# Substitutions in a minibinder against a DUF4406 domain-containing protein

Target, a DUF4406 domain-containing protein from unclassified Caudoviricetes: MIIYLAGKITGNPEYRKQFAAAKAELEAEGHIVLNPAELPEGMSPAAYMRICFAMIDTADELRVIRGWERSSGATLEVPYCIYIGKPVRNVYGQRVGVGVE

Starting 68-residue minibinder: MSESKERIIKLFIELFKLMASENEDAYEFLSDFFYKHLKTGDEADFAEELEALLDRVKRYKARRRLRR

Folding the sequences together gives this model.
């Protein structure tokens, strides 16, 4: 599968390590990973999100990294995926639900 | 109320109109995170991110109509 990773980047000093670890595990399972943590710095928030939405449209599913709920970007990407009918799971493969939290 | 907050509220209302008519789960999810971001988030960055989402949803709806 093609998998998009979503999680907190801004204000998270561990984000490169977290995204890289998740990517490595998924690639070991034979997936292709679209990793927004590898995008260049310095783009406007809108430009960054436009690229990320294009990656999401390309991916078969979105996987959220622990702490994603505190990310403004990821919290918009998740409802977008739900809206277009694209699966949203955590890194363990469990579906992320609405209204449980 | 700041100009950034007014912009964010207008963007959310447009998203609500588009999404609530078609997918209640997505709208409810967005609604929960929107309220949280209004209390604690960076308003300028969030407004830009919301605008990008609104543009994307509009394009998705247009493409889906063409596929029918």
């Amino acid at each position: 599968m093609i998998i998009y990773l979503a999680g907190k980047i801004t204000g998270n000093p561990e984000y490169r390590k977290q995204f890289a670890a998740a990517k490595a595990e998924l690639e070991a399972e034979g997936h292709i990973v679209l990793n927004p943590a590898e995008l260049p710095e310095g783009m406007s928030p809108a430009a960054y999100m436009r690229i990320c939405f294009a990656m999401i449209d390309t991916a078969d599913e979105l996987r959220v990294i622990r702490g994603w709920e505190r990310s403004s970007g990821a919290t918009l990407e998740v409802p977008y995926c739900i809206y277009i009918g694209k699966p949203v799971r955590n890194v363990y493969g469990q579906r992320v639900g609405v209204g449980v939290e | 109320m700041s100009e950034s907050k007014e912009r964010i509220i207008k963007l959310f209302i447009e998203l609500f109109k588009l999404m609530a008519s078609e997918n209640e789960d997505a709208y409810e999810f967005l609604s929960d995170f929107f309220y949280k971001h209004l209390k604690t988030g960076d308003e300028a960055d969030f407004a830009e991110e919301l605008e990008a989402l609104l543009d994307r949803v509009k394009r998705y709806k247009a493409r889906r109509r063409l596929r029918r």

The site comprised mainly helical target segments spanning Pro45 to Phe53 and Trp68 to Ile84. Binder helices 2 and 3 supplied most contacts, while helix 1 reached target Tyr83. All structures were computed, and every outcome is a prediction from a modeled interface, not a measurement. Each candidate was built on and compared with the best design so far, called the parent. Substitutions always refer to the binder.

## The central contacts

The first candidate carried D25E/E49M. Binder Asp25 had grazed target Ile82 and Val98, while Glu49 had touched target Met49 and hydrogen-bonded to Ser72. Predicted binding improved, and both substitutions were kept. Glu25 rested against target Ile82, and the new methionine exchanged the hydrogen bond for contact with target Pro45, plausibly suiting this largely nonpolar patch.

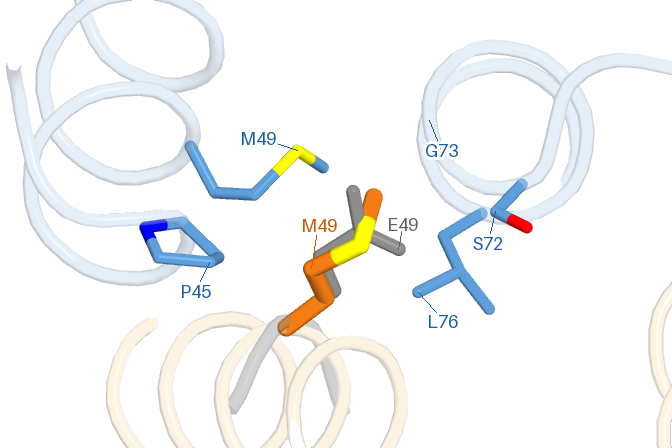
E49M near target Pro45, Met49, Ser72 and Leu76, with the old side chain gray, the new one orange and target residues blue. The close-ups each come from a single predicted structure, whose polar contacts are dashed; the description keeps to bonds found in a majority of the models.

A52Q/L53V altered binder Ala52, which skimmed target Ala46, Met49, Arg50 and Phe53, and Leu53, which lay against target Phe53, Leu76 and Tyr80. Predicted binding was reduced, so the parent stayed. Gln52 hydrogen-bonded to the target backbone, but Val53 no longer reached Tyr80, suggesting that it underfilled this hydrophobic patch.

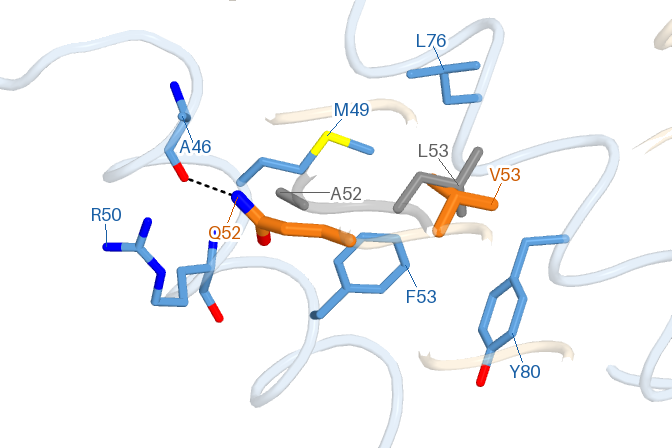
L53V and A52Q beside target Ala46, Arg50, Phe53, Leu76 and Tyr80.

In A26R/L50N, the replaced binder alanine had contacted target Ile82 and Tyr83, and the leucine target Leu76. Predicted binding fell sharply, and the pair was dropped. No reliable bound arrangement emerged. A bulky charge or a polar amide may have been incompatible with these nonpolar contacts.

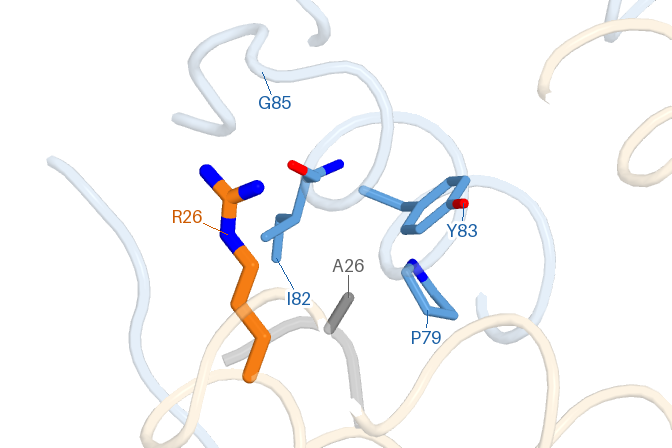
A26R, laid onto the parent's pose, near target Pro79, Ile82 and Tyr83.

Next came L15I/L30F/D32K/F46Y. Binder Leu15 had no persistent target contact, Leu30 touched target Pro79, Asp32 touched Val98, and Phe46 met Ser72 and Leu76. Predicted binding improved, making this the parent. Phe30 additionally reached target Leu76, Lys32 hydrogen-bonded to the Val98 backbone, and Tyr46 retained its predecessor's partners. Binder His37 also gained contacts along target Glu69 to Ser71. Fuller packing may have helped, although no substitution was isolated.

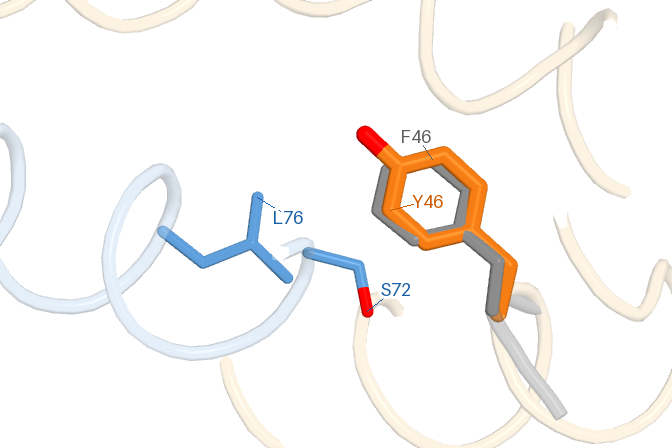
F46Y beside target Ser72 and Leu76.

A52I/L53N revisited the lightly contacting binder Ala52 and the leucine facing target Phe53, Leu76 and Tyr80. The candidate showed reduced predicted binding and was discarded. Ile52 engaged the target more fully, but Asn53 scarcely met the hydrophobic patch, and binder Glu48 lost its hydrogen bond to the target Ala46 backbone. These losses probably outweighed the gain.

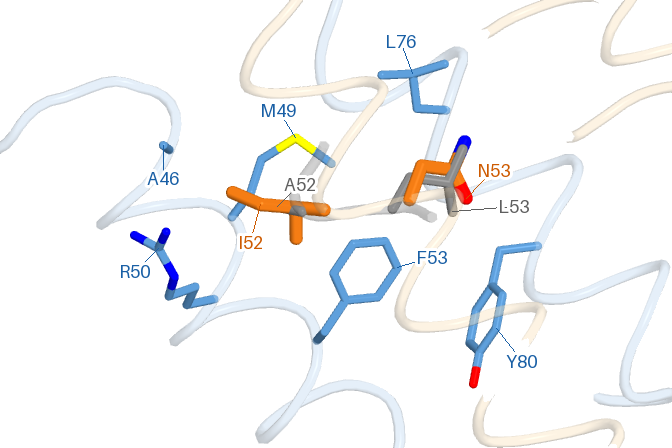
A52I and L53N with target Ala46, Met49, Arg50, Phe53, Leu76 and Tyr80.

## Helix 2 and the adjoining loop

F29N/K36E replaced binder Phe29, spread across target Trp68, Val78, Pro79, Ile82 and Val96 to Val98, and Lys36, which brushed target Glu69 and Arg70. Predicted binding was essentially unchanged, and the parent was retained. Asn29 kept only Pro79 and Ile82, and Glu36 made no lasting contact. The ring's broad footprint was apparently dispensable.

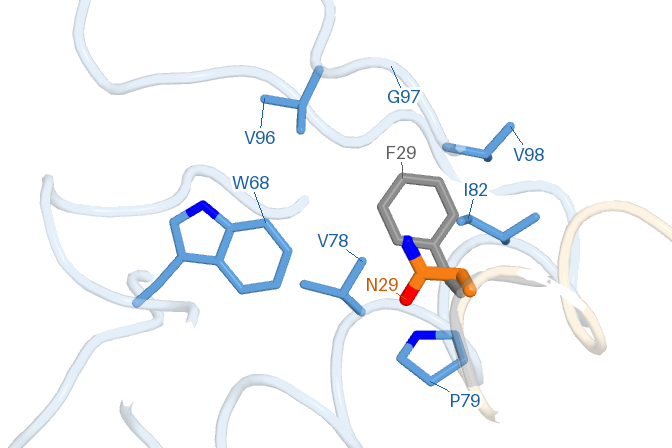
F29N near target Trp68, Val78, Pro79, Ile82 and Val96 to Val98.

N23F/K36R changed the same lysine and binder loop residue Asn23, which hydrogen-bonded to the target Ile82 backbone and touched Tyr83. Predicted binding was reduced, and neither was kept. Arg36 gained a hydrogen bond to the target Glu69 backbone, but Phe23 could not reproduce the asparagine's bond, and binder Glu22 lost its own to Tyr83. Losing these polar anchors was a likely cost.

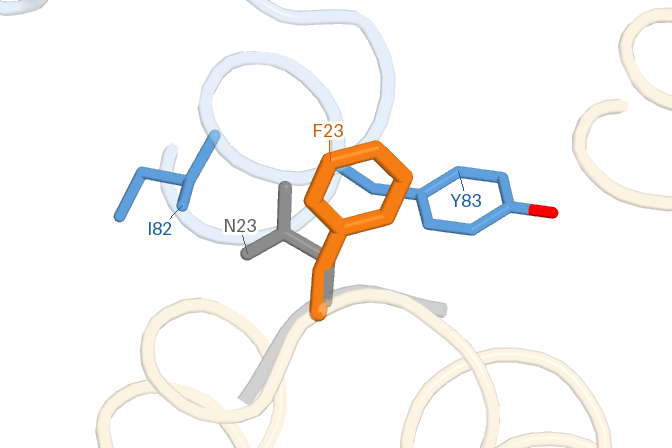
N23F beside target Ile82 and Tyr83.

H37D/R56P followed. Binder His37 had hydrogen-bonded to the target Glu69 backbone and lain along Arg70 to Ser72 and Thr75. Arg56 had contacted target Phe53, Ala54 and Tyr80 and formed a salt bridge with Asp57. With predicted binding unchanged, the parent stayed. Asp37 touched target Ser72 and hydrogen-bonded to Thr75, while Pro56 retained Phe53 and Tyr80. The salt bridge thus seemed unnecessary.

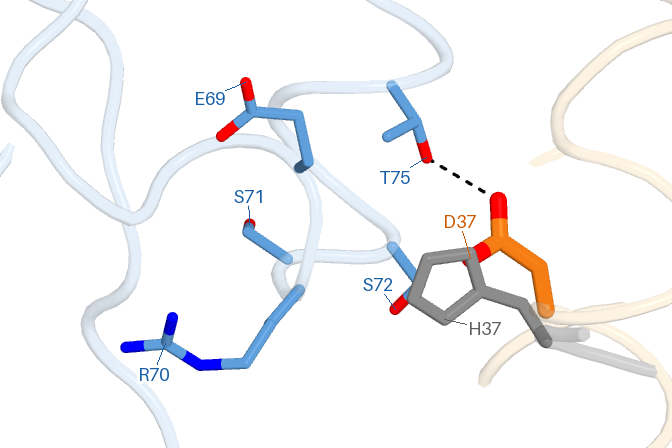
H37D with target Glu69, Arg70, Ser71, Ser72 and Thr75.

Y27A/F29A removed binder Tyr27, which had no consistent target contact, and the broadly contacting Phe29. Predicted binding improved, and both alanines were carried forward. Ala29 touched only target Pro79, which binder Phe33 now also reached, and binder Met49 gained target Leu76. Less bulk may have let the helices settle, but the contacts did not clearly explain the gain.

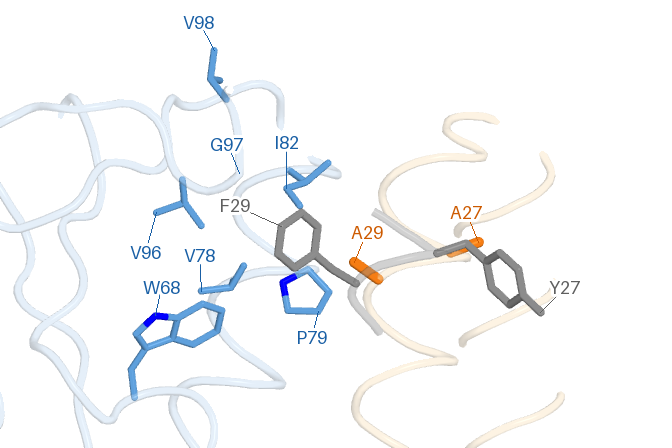
F29A and Y27A near target Trp68, Val78, Pro79, Ile82 and Val96 to Val98.

## Helix 3 and its neighbors

E48L/L53F/V57A/Y60S ran along helix 3. Binder Glu48 had contacted target Pro45 and Ala46, hydrogen-bonding to the latter's backbone. Leu53 had occupied its hydrophobic patch, Val57 had touched target Tyr80 and Tyr83, and Tyr60 had met Tyr83 and Ile84. Predicted binding was reduced, and the set was dropped. The new phenylalanine kept the leucine's partners, but Leu48 lost the hydrogen bond, Ala57 lost Tyr80, and Ser60 made only glancing contact. Several small losses may have accumulated.

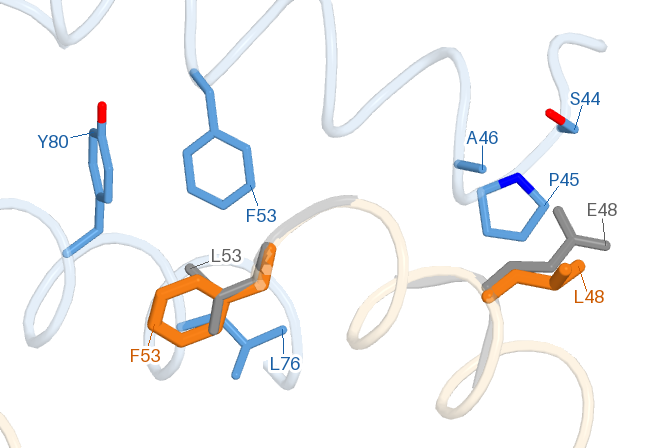
L53F and E48L with target Pro45, Ala46, Phe53, Leu76 and Tyr80.

H37L/E48W replaced binder His37, then hydrogen-bonded to target Thr75 and the Glu69 backbone, and Glu48, bonded to the target Ala46 backbone. A large reduction in predicted binding ruled the pair out. Leu37 touched only target Ser72, while Trp48 covered Pro45, Ala46 and Met49. Nonpolar contact apparently could not replace the lost hydrogen bonds.

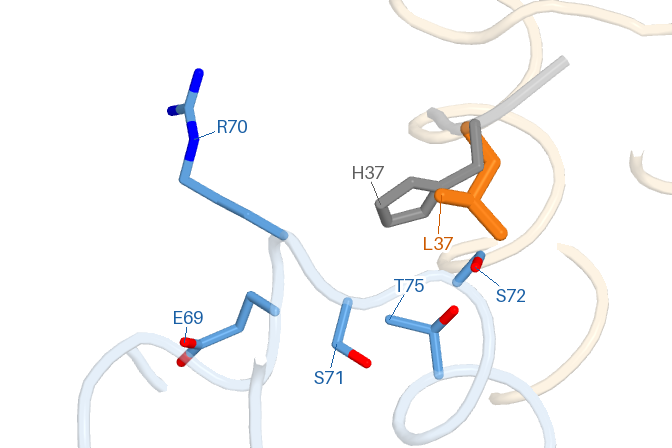
H37L beside target Glu69 to Ser72 and Thr75.

E25M/A52V/L53F/V57A altered binder Glu25, against target Ile82, the lightly contacting Ala52, and Leu53 and Val57, which shared target Tyr80. Predicted binding was reduced, leaving the parent in place. Val52 made fuller contact, but Met25 loosened from Ile82, the phenylalanine missed Leu76, and Ala57 missed Tyr80. Binder Glu48 also disengaged, as it had alongside the other enlargements at 52 to varying degrees, so added bulk there may have displaced it.

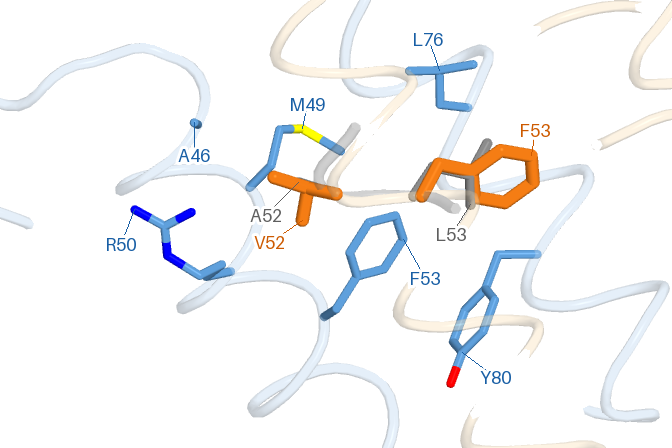
A52V and L53F near target Ala46, Met49, Arg50, Phe53, Leu76 and Tyr80.

D45I/Y60A changed binder Asp45, on target Pro45, and Tyr60, on target Tyr83 and Ile84. Predicted binding remained about the same, and neither was adopted. Ile45 kept the proline contact, whereas Ala60 only skirted the target. Both positions appeared tolerant, making Y60S a less likely cause of the earlier reduction.

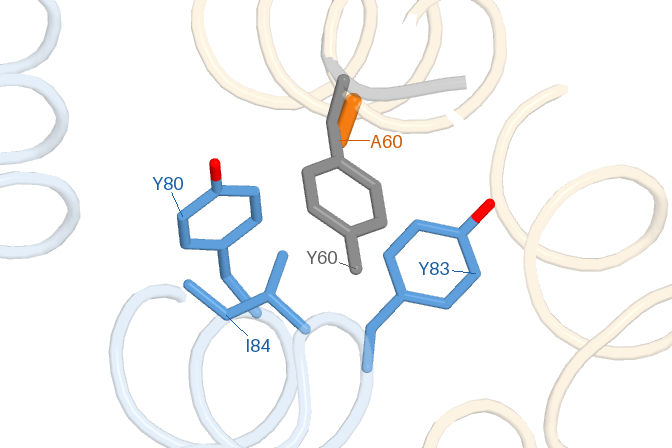
Y60A near target Tyr80, Tyr83 and Ile84.

## Contacts across the three helices

In F33Y/R56P, binder Phe33 had touched target Trp68, Thr75 and Pro79, and Arg56 had lain on target Phe53, Ala54 and Tyr80 while pairing with Asp57. Predicted binding improved, and this candidate became the parent. Tyr33 kept Trp68 and Thr75, Pro56 kept Phe53 and Tyr80, and binder Ala52 settled against target Ala46 and Met49. Proline usually disrupts helices but might have favored closer seating here. Since R56P had also appeared in an unchanged candidate, the credit remained uncertain.

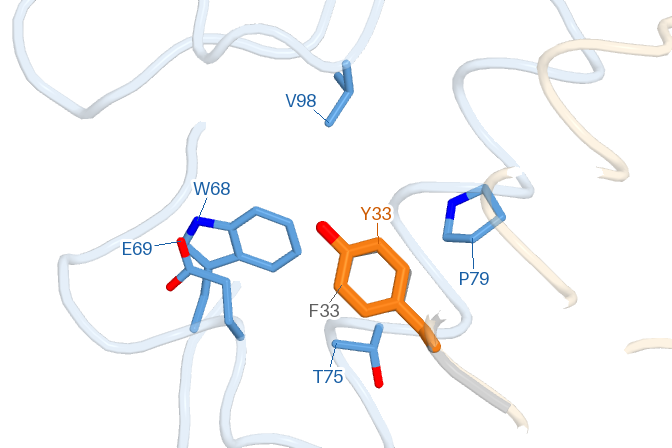
F33Y with target Trp68, Glu69, Thr75, Pro79 and Val98.

L18I/K61H involved binder residues that only grazed target Tyr83. Predicted binding was unchanged, and the parent was kept. Both replacements remained marginal to the interface, which probably explained the small effect.

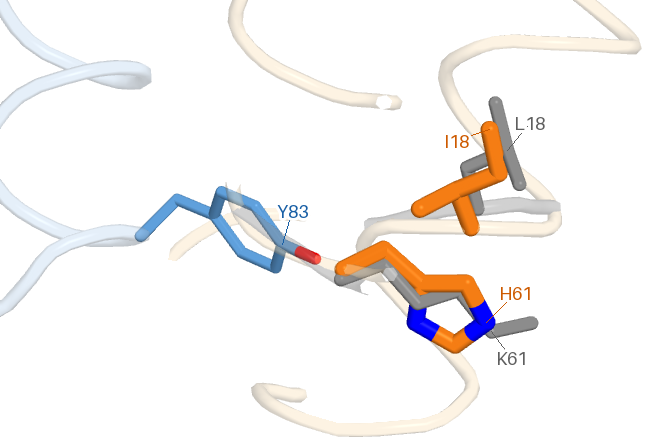
L18I and K61H near target Tyr83.

Y33S/H37S/E48Y/L53G replaced binder Tyr33 on target Trp68 and Thr75, the hydrogen-bonding His37 and Glu48, and Leu53 on target Phe53, Leu76 and Tyr80. Predicted binding was greatly reduced, and the set was discarded. The binder shifted, the serines touched only target Thr75, Tyr48 touched only Pro45, and Gly53 made little contact. Removing hydrogen bonds and hydrophobic packing together probably undermined the pose.

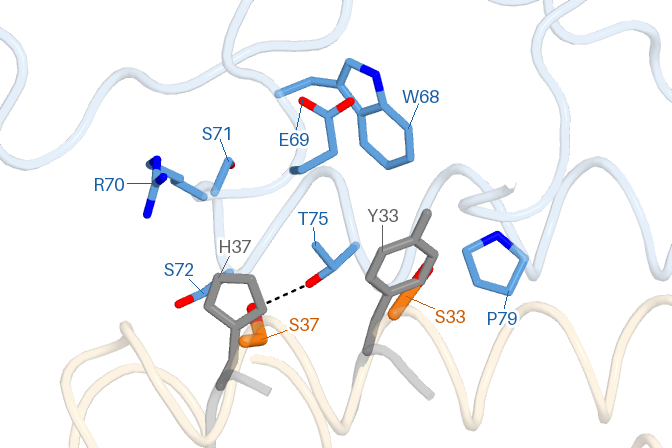
H37S and Y33S near target Trp68 to Ser72, Thr75 and Pro79.

M19R/E22D/M49S/L53Q changed binder Met19 on target Pro79 and Tyr83, Glu22 on Tyr83, Met49 on target Met49, Ser72 and Leu76, and Leu53 on its hydrophobic patch. Predicted binding dropped steeply, so the parent stood. The complex could not be modeled with confidence, plausibly because polar or charged groups had replaced so much nonpolar surface.

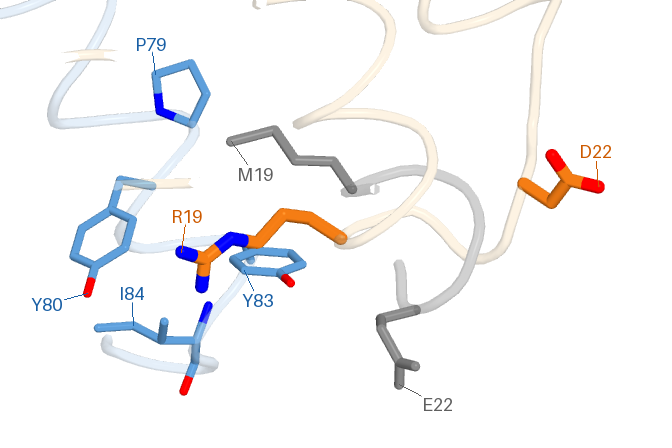
M19R and E22D, laid onto the parent's pose, near target Pro79, Tyr80, Tyr83 and Ile84.

## The assembled interface

The best design was the F33Y/R56P candidate, carrying L15I/D25E/Y27A/F29A/L30F/D32K/F33Y/F46Y/E49M/R56P overall. Its interface was confidently modeled, and its predicted binding was greatly improved over the start.

Final sequence: MSESKERIIKLFIEIFKLMASENEEAAEAFSKYFYKHLKTGDEADYAEMLEALLDPVKRYKARRRLRR

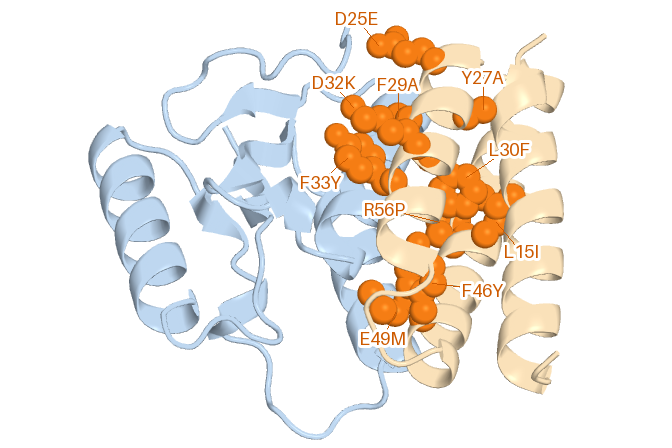
The final complex, with the target pale blue, the binder pale orange and side chains differing from the start as orange spheres.

Because substitutions were always combined, preferences at single positions were inferred. The predictions favored a hydrophobic center, with binder Phe30, Tyr46, Met49, Leu50 and Leu53 around target Leu76, and Leu53 and Val57 against target Tyr80. Every candidate replacing Leu53 had reduced predicted binding. Binder Met19 and Ala26 covered target Tyr83, and an aromatic residue at 33 met target Trp68. Alanine was favored at binder positions 29 and 52, and proline was accommodated at 56.

At the edges, the predictions favored hydrogen bonds from binder Asn23 to the target Ile82 backbone, Glu48 to the Ala46 backbone, and His37 to Thr75 and the Glu69 backbone, with aspartate tolerated at 37. Binder positions 18, 45, 60 and 61 appeared flexible, and the salt bridges to target Asp57 seemed expendable. The changes to avoid were polar or undersized residues in the center, bulk at 26 or 52, and hydrophobic replacements for the hydrogen-bonding side chains at 23, 37 and 48.